# Mutations in a minibinder directed against a bacterial RidA family protein

The site on this bacterial RidA family protein posed a mixed chemical problem: a largely nonpolar helix offered side chains to bury, while a neighboring strand offered backbone groups to hydrogen-bond. A 63-residue, four-stranded minibinder had to accommodate both.

Target sequence: MNSVRQFILLLSALLGTQAAVAQQLQYSNPPGLPTSKNYTQIVVTQGSRIAYISGQVSANAKGEIINKGDFRGQTKQVLENLKIALEAVGATFADVIKTTTYVVNTDAEKIGIVRDIRSQYFTSAGRSASAVDSPNPPASTYVGVQGLYDKDVLIEIEAIVALK

Starting binder sequence: SRLRLRQTLTLRLRDARGNPAIVIADEYDDLDNPDLVVYEGTVTRFDDRGRPHTKTFTMRVPR

Predicted complex (target, then binder):
């Protein structure tokens, strides 16, 4: 017996809606795990089609790597490329449920740059941004690597998206 | 009742027409009534003009 499912059903009935919830996203941070504004520990989806977005790198539409040697510029380009992919499936950054970030020869400065630029895209994404508190950040993995597909690629981000 | 926090939840719900609702809730074990789980928080819905409408709730649910 799943108390969260029963809670959703009862809440929907009390609000006078039809019991048919077509999509749900559940964001949770169990008290035994740390909390952060930058990611969510667990994201559960039901009733969603799922899109897997290939890892994005700092490349233009012709496939040329741009912002070579410029980690900050590459990070911004990757998020712009993710935005293009999201728009192609009718999604926004609020619909992303998981990201994995791969960074060549990572360090504390690079972590900070990724956090700052990523927040510019994820915090403005959803209807929950009407204020008050916090975006619903995806689950997240960040990993340092020795190299990516091309020697001039410094960062790659892949995403899993819960489609409406 | 004595309550022990189990987790914090944010739910994004959409009905078949795509209408969103946002639920922010704390989930508790009820230590004095062990067959119950307690949810406490807010639900926000949006009207046709996109204005948020938020209600608070406390709800007890069988385990």
């Amino acid at each position: 017996m799943n108390s969260v499912r029963q809670f959703i059903l009862l809440l929907s009935a009390l609000l006078g809606t039809q019991a048919a919830v077509a999509q749900q996203l559940q964001y949770s941070n169990p008290p035994g795990l740390p909390t952060s504004k930058n990611y969510t520990q667990i994201v559960v989806t039901q009733g969603s089609r799922i899109a897997y977005i290939s890892g994005q790198v700092s490349a233009n539409a012709k496939g040329e790597i741009i912002n070579k040697g410029d980690f900050r510029g590459q990070t911004k380009q990757v998020l712009e490329n993710l935005k293009i992919a999201l728009e192609a499936v009718g999604a926004t950054f609020a619909d992303v449920i998981k990201t994995t970030t791969y960074v060549v020869n990572t360090d504390a400065e690079k972590i900070g740059i990724v956090r700052d630029i990523r927040s510019q895209y994820f915090t403005s994404a959803g209807r929950s941004a009407s204020a008050v508190d916090s975006p619903n950040p995806p689950a997240s993995t960040y990993v340092g690597v020795q190299g990516l597909y091309d020697k001039d690629v410094l960062i790659e981000i892949e995403a899993i998206v819960a489609l409406k | 009742s004595r309550l022990r926090l189990r987790q914090t939840l944010t739910l994004r719900l959409r009905d078949a027409r795509g209408n969103p609702a946002i639920v922010i809730a704390d989930e508790y074990d009820d230590l004095d009534n062990p067959d119950l789980v307690v949810y406490e928080g807010t639900v926000t819905r949006f009207d046709d003009r996109g204005r948020p409408h938020t209600k608070t709730f406390t709800m007890r649910v069988p385990r």

All structures and outcomes came from computational prediction, and no binding was measured. Each step mutated the baseline, the best design up to that point. Target residues are labelled as such; all others are the binder's.

## 1. Arg6Met and Arg12Tyr

The binder bearing Arg6Met and Arg12Tyr, both in strand 1, was predicted to underperform the baseline. Arg6 had been peripheral, whereas Arg12 had paired with the backbone of target Leu25 and formed a salt bridge to target Asp95. No reliable pose emerged, and the mutations' effects could not be separated.

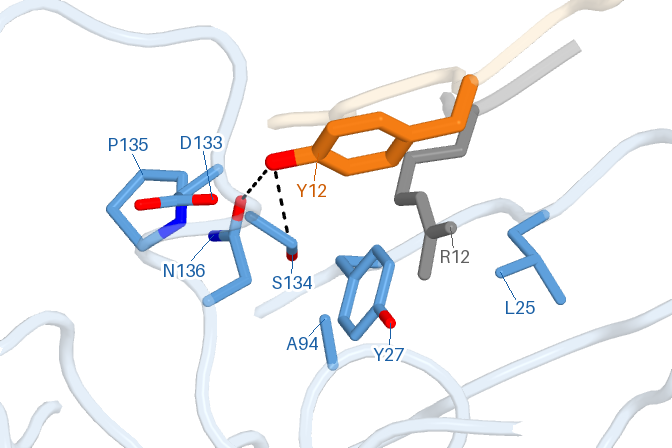
Arg12Tyr near target Leu25 and Tyr27, with the old side chain gray, the new one orange and target residues blue. Dashes in these pictures mark polar contacts in a single prediction; the text follows the consensus of the predictions, so the two can differ.

## 2. Arg12Asn

Given Arg12Asn alone, the binder was expected to bind far worse. The complex could not be modelled with confidence. Short, neutral asparagine presumably replaced neither arginine's charge nor its packing against target Leu25.

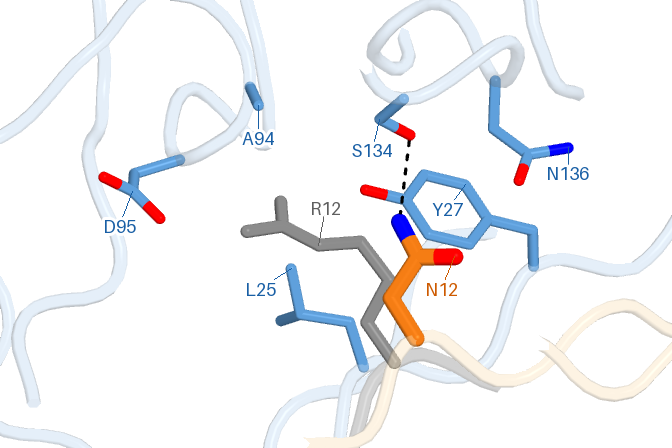
Arg12Asn near target Leu25 and Asp95.

## 3. Val37Ser

Val37Ser, in strand 3, left predicted binding essentially unchanged and was not adopted. Valine had rested against target Ser3, which serine only grazed. Glu27 gained a hydrogen bond to that residue, possibly compensating.

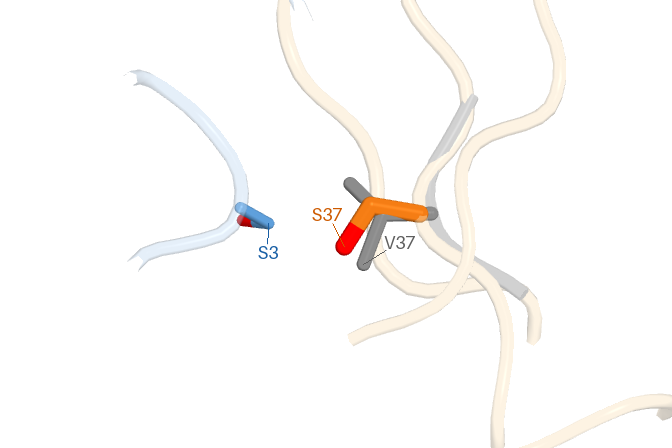
Val37Ser beside target Ser3.

## 4. Leu11Gln

The computed effect of Leu11Gln was a large reduction in target engagement. This strand 1 leucine had packed against target Ile8 and Gln26, and the mutant yielded no dependable pose. Burying a polar amide against the helix was probably costly.

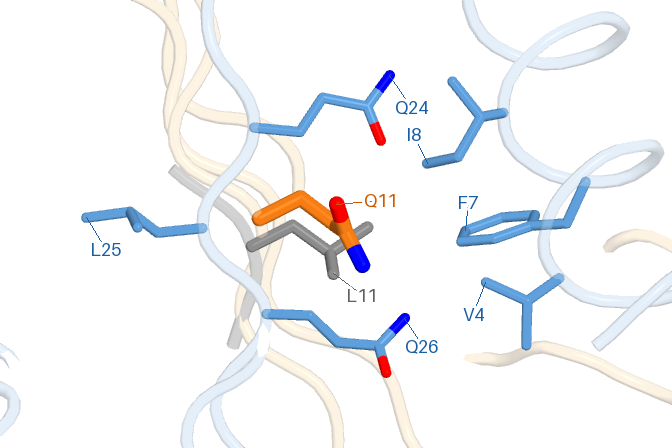
Leu11Gln among target Phe7, Ile8 and Gln26.

## 5. Leu11Met

Relative to the baseline, Leu11Met appeared to disfavor the modelled complex. Methionine kept leucine's partners and added target Phe7, but Arg12 lost its salt bridge and packing, and Leu13 lost target Val21. Shape, as well as hydrophobicity, seemed to matter here.

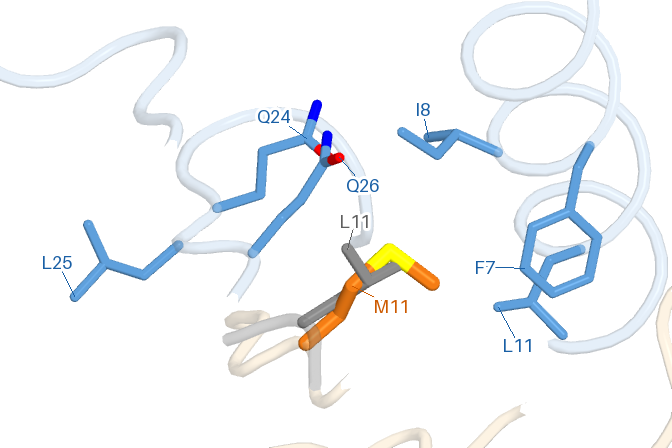
Leu11Met among target Phe7, Ile8 and Gln26.

## 6. Gln7Val and Thr10Ala

The binder bearing Gln7Val and Thr10Ala in strand 1 was predicted to perform like the baseline, which was retained. Position 7 traded a hydrogen bond to target Ser28 for packing against target Gln26. The strand pairing slid: position 10 moved from target Tyr27 to target Leu25, and Thr8 took over the vacated backbone bond.

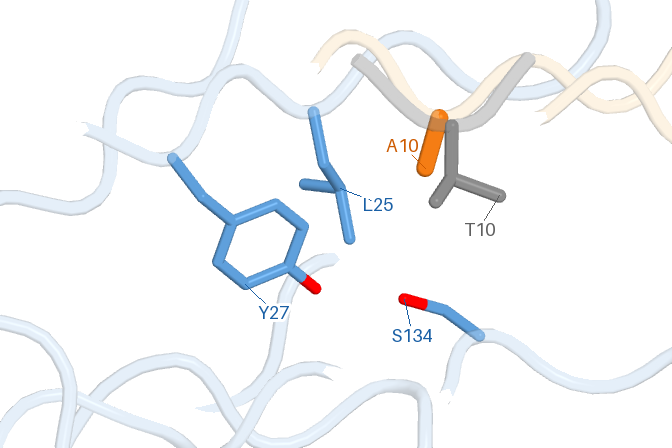
Thr10Ala near target Leu25 and Tyr27, with the old binder laid onto the new pose.

## 7. Arg14Lys and Glu27Arg

With Arg14Lys in strand 1 and Glu27Arg in strand 2, the binder was expected to bind worse. Arg14 had paired with the backbone of target Ala22 and Gln23; lysine made only glancing contact, and Arg12 lost its salt bridge. Arg27 gained a hydrogen bond to target Ser3, but neither mutation's contribution was isolated.

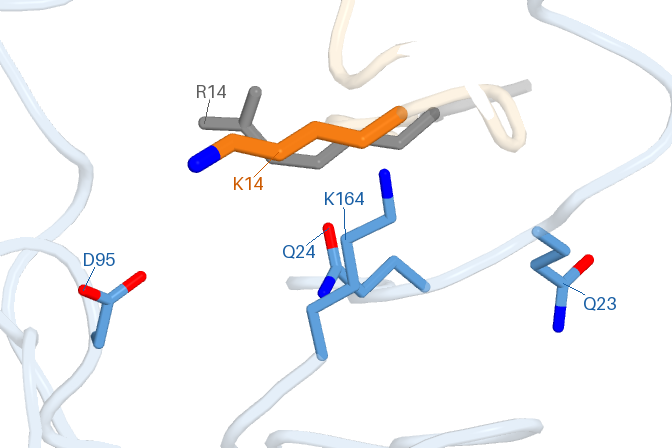
Arg14Lys near target Gln23 and Lys164.

## 8. Arg14Glu

Arg14Glu weakened predicted binding. Glutamate turned a like-charge approach to target Lys164 into a salt bridge, but gave up arginine's hydrogen bonds to the target strand. Those bonds were apparently worth more than the charge pair.

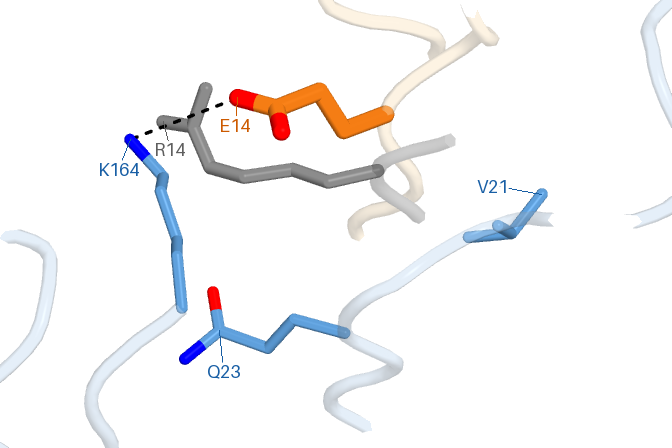
Arg14Glu near target Gln23 and Lys164.

## 9. Leu9Pro

Computed target engagement fell with Leu9Pro. Leucine had packed against target Val4, whereas proline merely brushed target Gln26 and Tyr27, and Ala25 lost contact with target Phe7. Proline, conformationally restricted and lacking a backbone NH, probably suited strand 1 poorly.

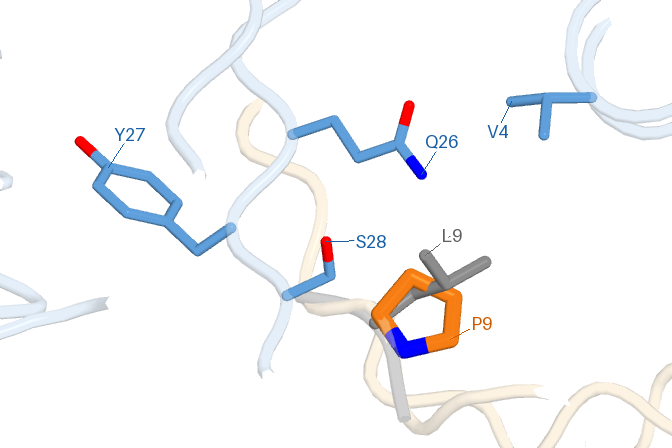
Leu9Pro near target Val4, Gln26 and Tyr27.

## 10. Leu9Arg and Tyr39Met

Together, Leu9Arg and Tyr39Met seemed to disfavor complex formation in the model, and no credible pose was found. Tyr39, in strand 3, had hydrogen-bonded to target Ser3 and Val4 and packed against target Phe7. Losing it, or placing a charge beside target Val4, could have been responsible.

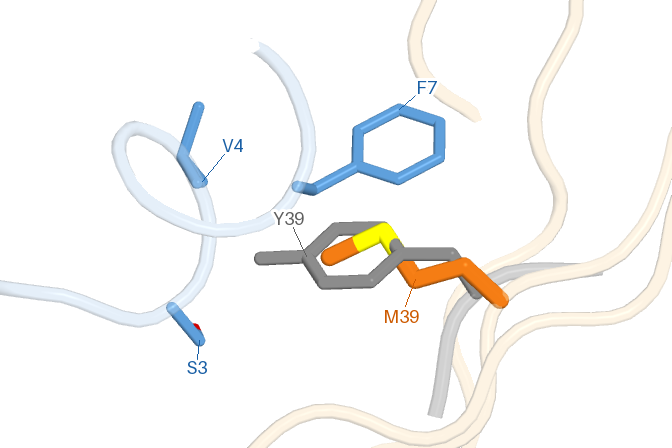
Tyr39Met near target Ser3, Val4 and Phe7.

## 11. Thr10Val and Arg60Pro

The binder bearing Thr10Val and Arg60Pro was predicted to outperform the baseline and replaced it. The pairing slid as in step 6, and Val10 bonded to the backbone of target Leu25 while packing against target Leu25, Tyr27 and Ser134. Valine, nonpolar and strand-favoring, plausibly filled this patch better than threonine or alanine. Position 60, in strand 4, made no persistent contact before or after, although an indirect contribution remained possible.

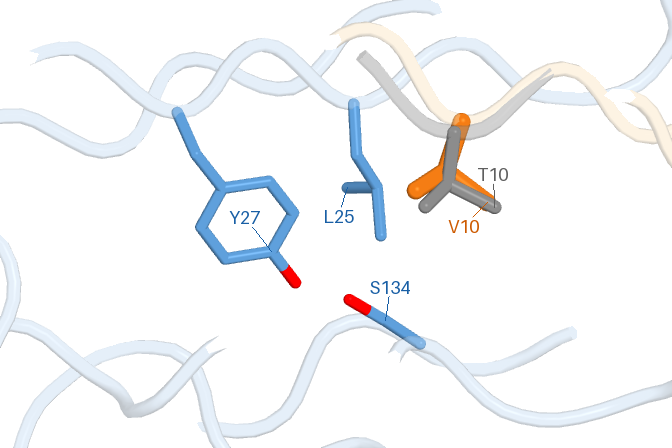
Thr10Val near target Leu25, Tyr27 and Ser134, with the old binder laid onto the new pose.

## 12. Val61Glu

Given Val61Glu, the binder was expected to bind less well. This strand 4 valine had packed against target Gln6 and Phe7, whereas glutamate held no lasting contact. A carboxylate was probably unwelcome beside the aromatic ring.

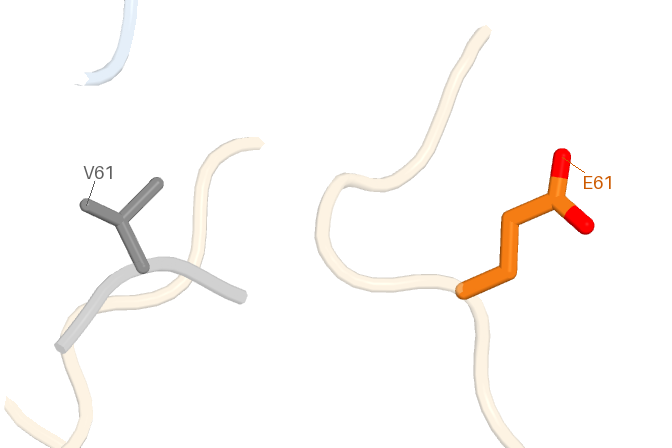
Val61Glu, with the old binder laid onto the new pose and no target residue near enough to draw.

## 13. Gln7Ala

Gln7Ala left predicted binding about where it was and was not kept. Alanine still touched target Gln26 but no longer target Ser28, suggesting that glutamine's extra reach contributed little.

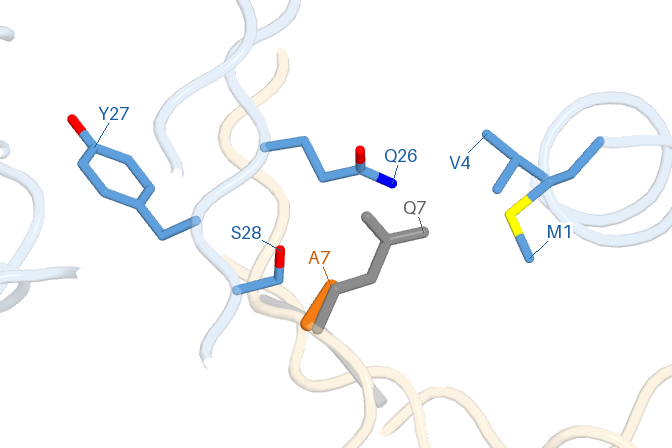
Gln7Ala near target Gln26 and Ser28.

## 14. Tyr39Val

The computed effect of Tyr39Val was reduced engagement. Valine preserved contact with target Phe7 but lost the hydrogen bonds to target Ser3 and Val4. Tyrosine's ring and hydroxyl likely anchored the beginning of the helix together.

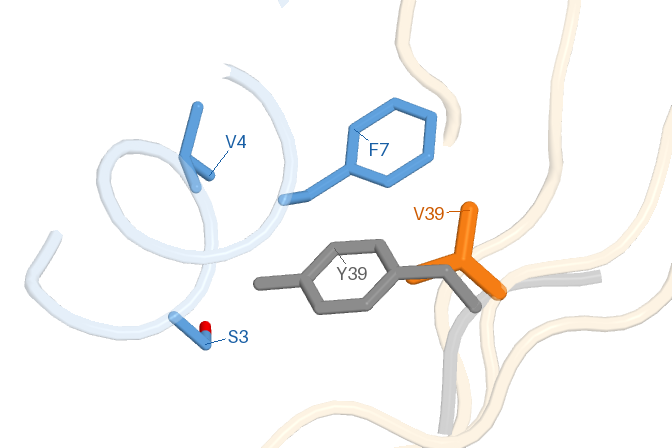
Tyr39Val near target Ser3, Val4 and Phe7.

## 15. Arg6Gln and Ile22Leu

Arg6Gln with Ile22Leu appeared to leave the modelled complex about as favorable as the baseline, which stood. Position 6 remained peripheral, and in strand 2 leucine packed against target Val132 as isoleucine had. Arg12 regained its salt bridge to target Asp95 without evident net benefit.

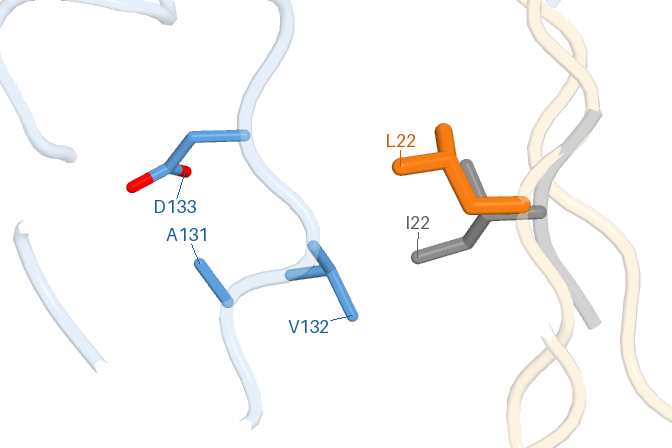
Ile22Leu beside target Val132.

## 16. Asp15Leu

The binder bearing Asp15Leu was predicted to outperform the baseline by a wide margin and succeeded it. At the end of strand 1, aspartate had scarcely reached target Gly16 and Thr17; leucine packed against target Thr17 and Ala19. Leu13 also reached target Ala19, and Arg14 gained a backbone bond to target Ala20, although Leu9 and Leu11 lost helix contacts. Replacing a charge with a nonpolar group apparently let the strands pair further along.

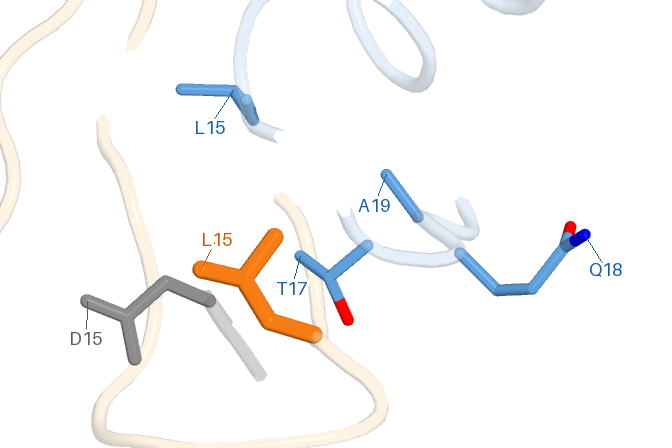
Asp15Leu near target Thr17 and Ala19.

## 17. Arg6Leu and Arg12Phe

With Arg6Leu and Arg12Phe, the binder was expected to bind far worse, and its placement became uncertain. Arg6 had been marginal, while Arg12 had paired with the backbone of target Ala22 and Gln23 and packed against target Lys164. Step 2 pointed to position 12 as the likelier cause, though in an earlier pose.

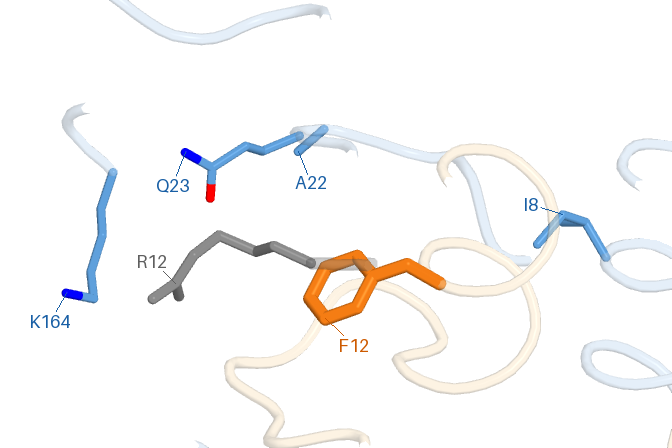
Arg12Phe near target Ala22, Gln23 and Lys164, with the variant laid onto the earlier design's pose.

## 18. Ile22Tyr and Pro60Ile

Ile22Tyr and Pro60Ile made little difference to predicted binding and were not retained. Tyrosine took over the packing against target Val132, although Thr44 lost its own contact there. Isoleucine, like proline, only skimmed target Leu10.

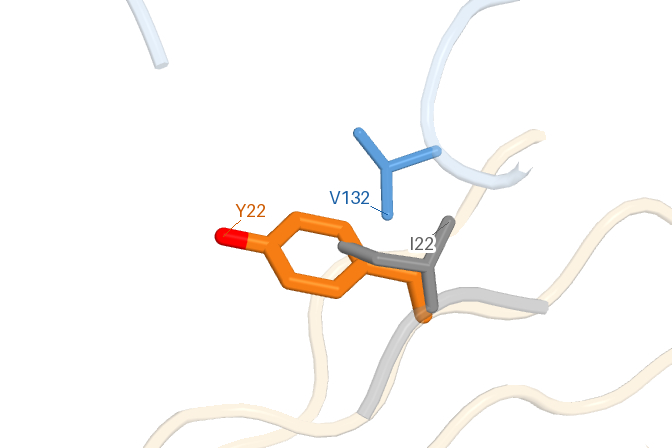
Ile22Tyr beside target Val132.

## 19. Arg45Gln

Computed engagement with Arg45Gln, in strand 3, was comparable to the baseline, which was kept. Glutamine maintained packing against target Leu15 but lost the hydrogen bond to its backbone, which therefore seemed dispensable.

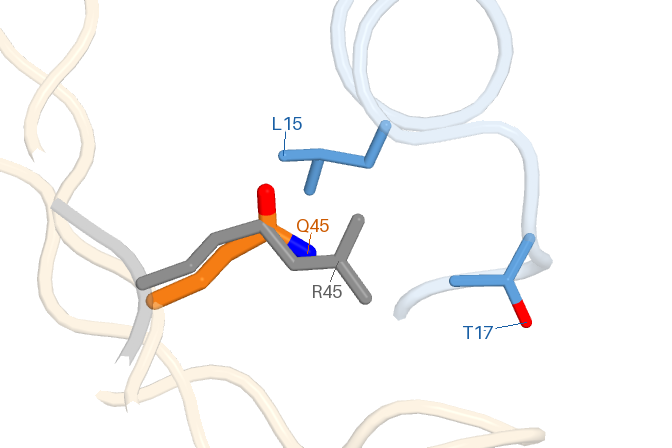
Arg45Gln near target Leu15 and Thr17.

## The resulting design and what the predictions favored

The best design, from step 16, carried Thr10Val, Asp15Leu and Arg60Pro. It was predicted to bind far better than the starting binder, through a confidently modelled interface.

Final binder sequence: SRLRLRQTLVLRLRLARGNPAIVIADEYDDLDNPDLVVYEGTVTRFDDRGRPHTKTFTMPVPR

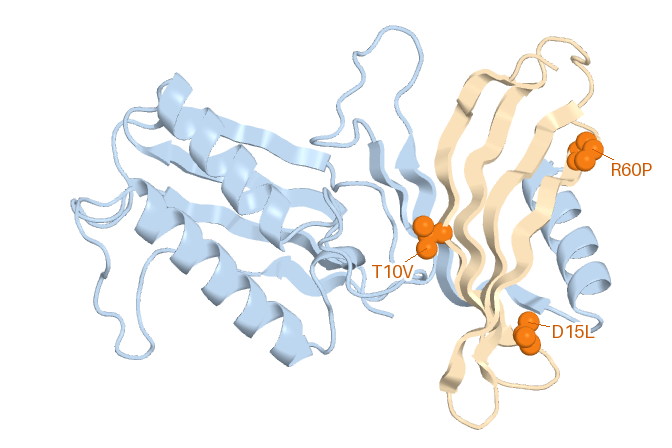
The final complex, with the target pale blue, the binder pale orange and side chains that differ from the start as orange spheres.

The predictions favored an extended pairing between binder strand 1 and target residues 18 to 27, supported by nonpolar side chains: valine at position 10 against target Leu25 and Tyr27, and leucine at 15 against target Thr17 and Ala19. Leucine was also preferred at 9 and 11, and arginine at 12 and 14.

Against the target helix, they favored tyrosine at 39, able both to pack and to hydrogen-bond, and valine at 61. Val23, Phe57 and Met59 also covered target Phe7 and Leu11 but were never varied. Positions 7, 37, 45 and 60 tolerated the substitutions tried, and position 22 accepted aliphatic or aromatic side chains against target Val132.

The changes to avoid, by these predictions, were polar or charged groups at 11 and 61, proline at 9, replacement of Arg12 or Tyr39, and a salt bridge gained at the expense of strand pairing.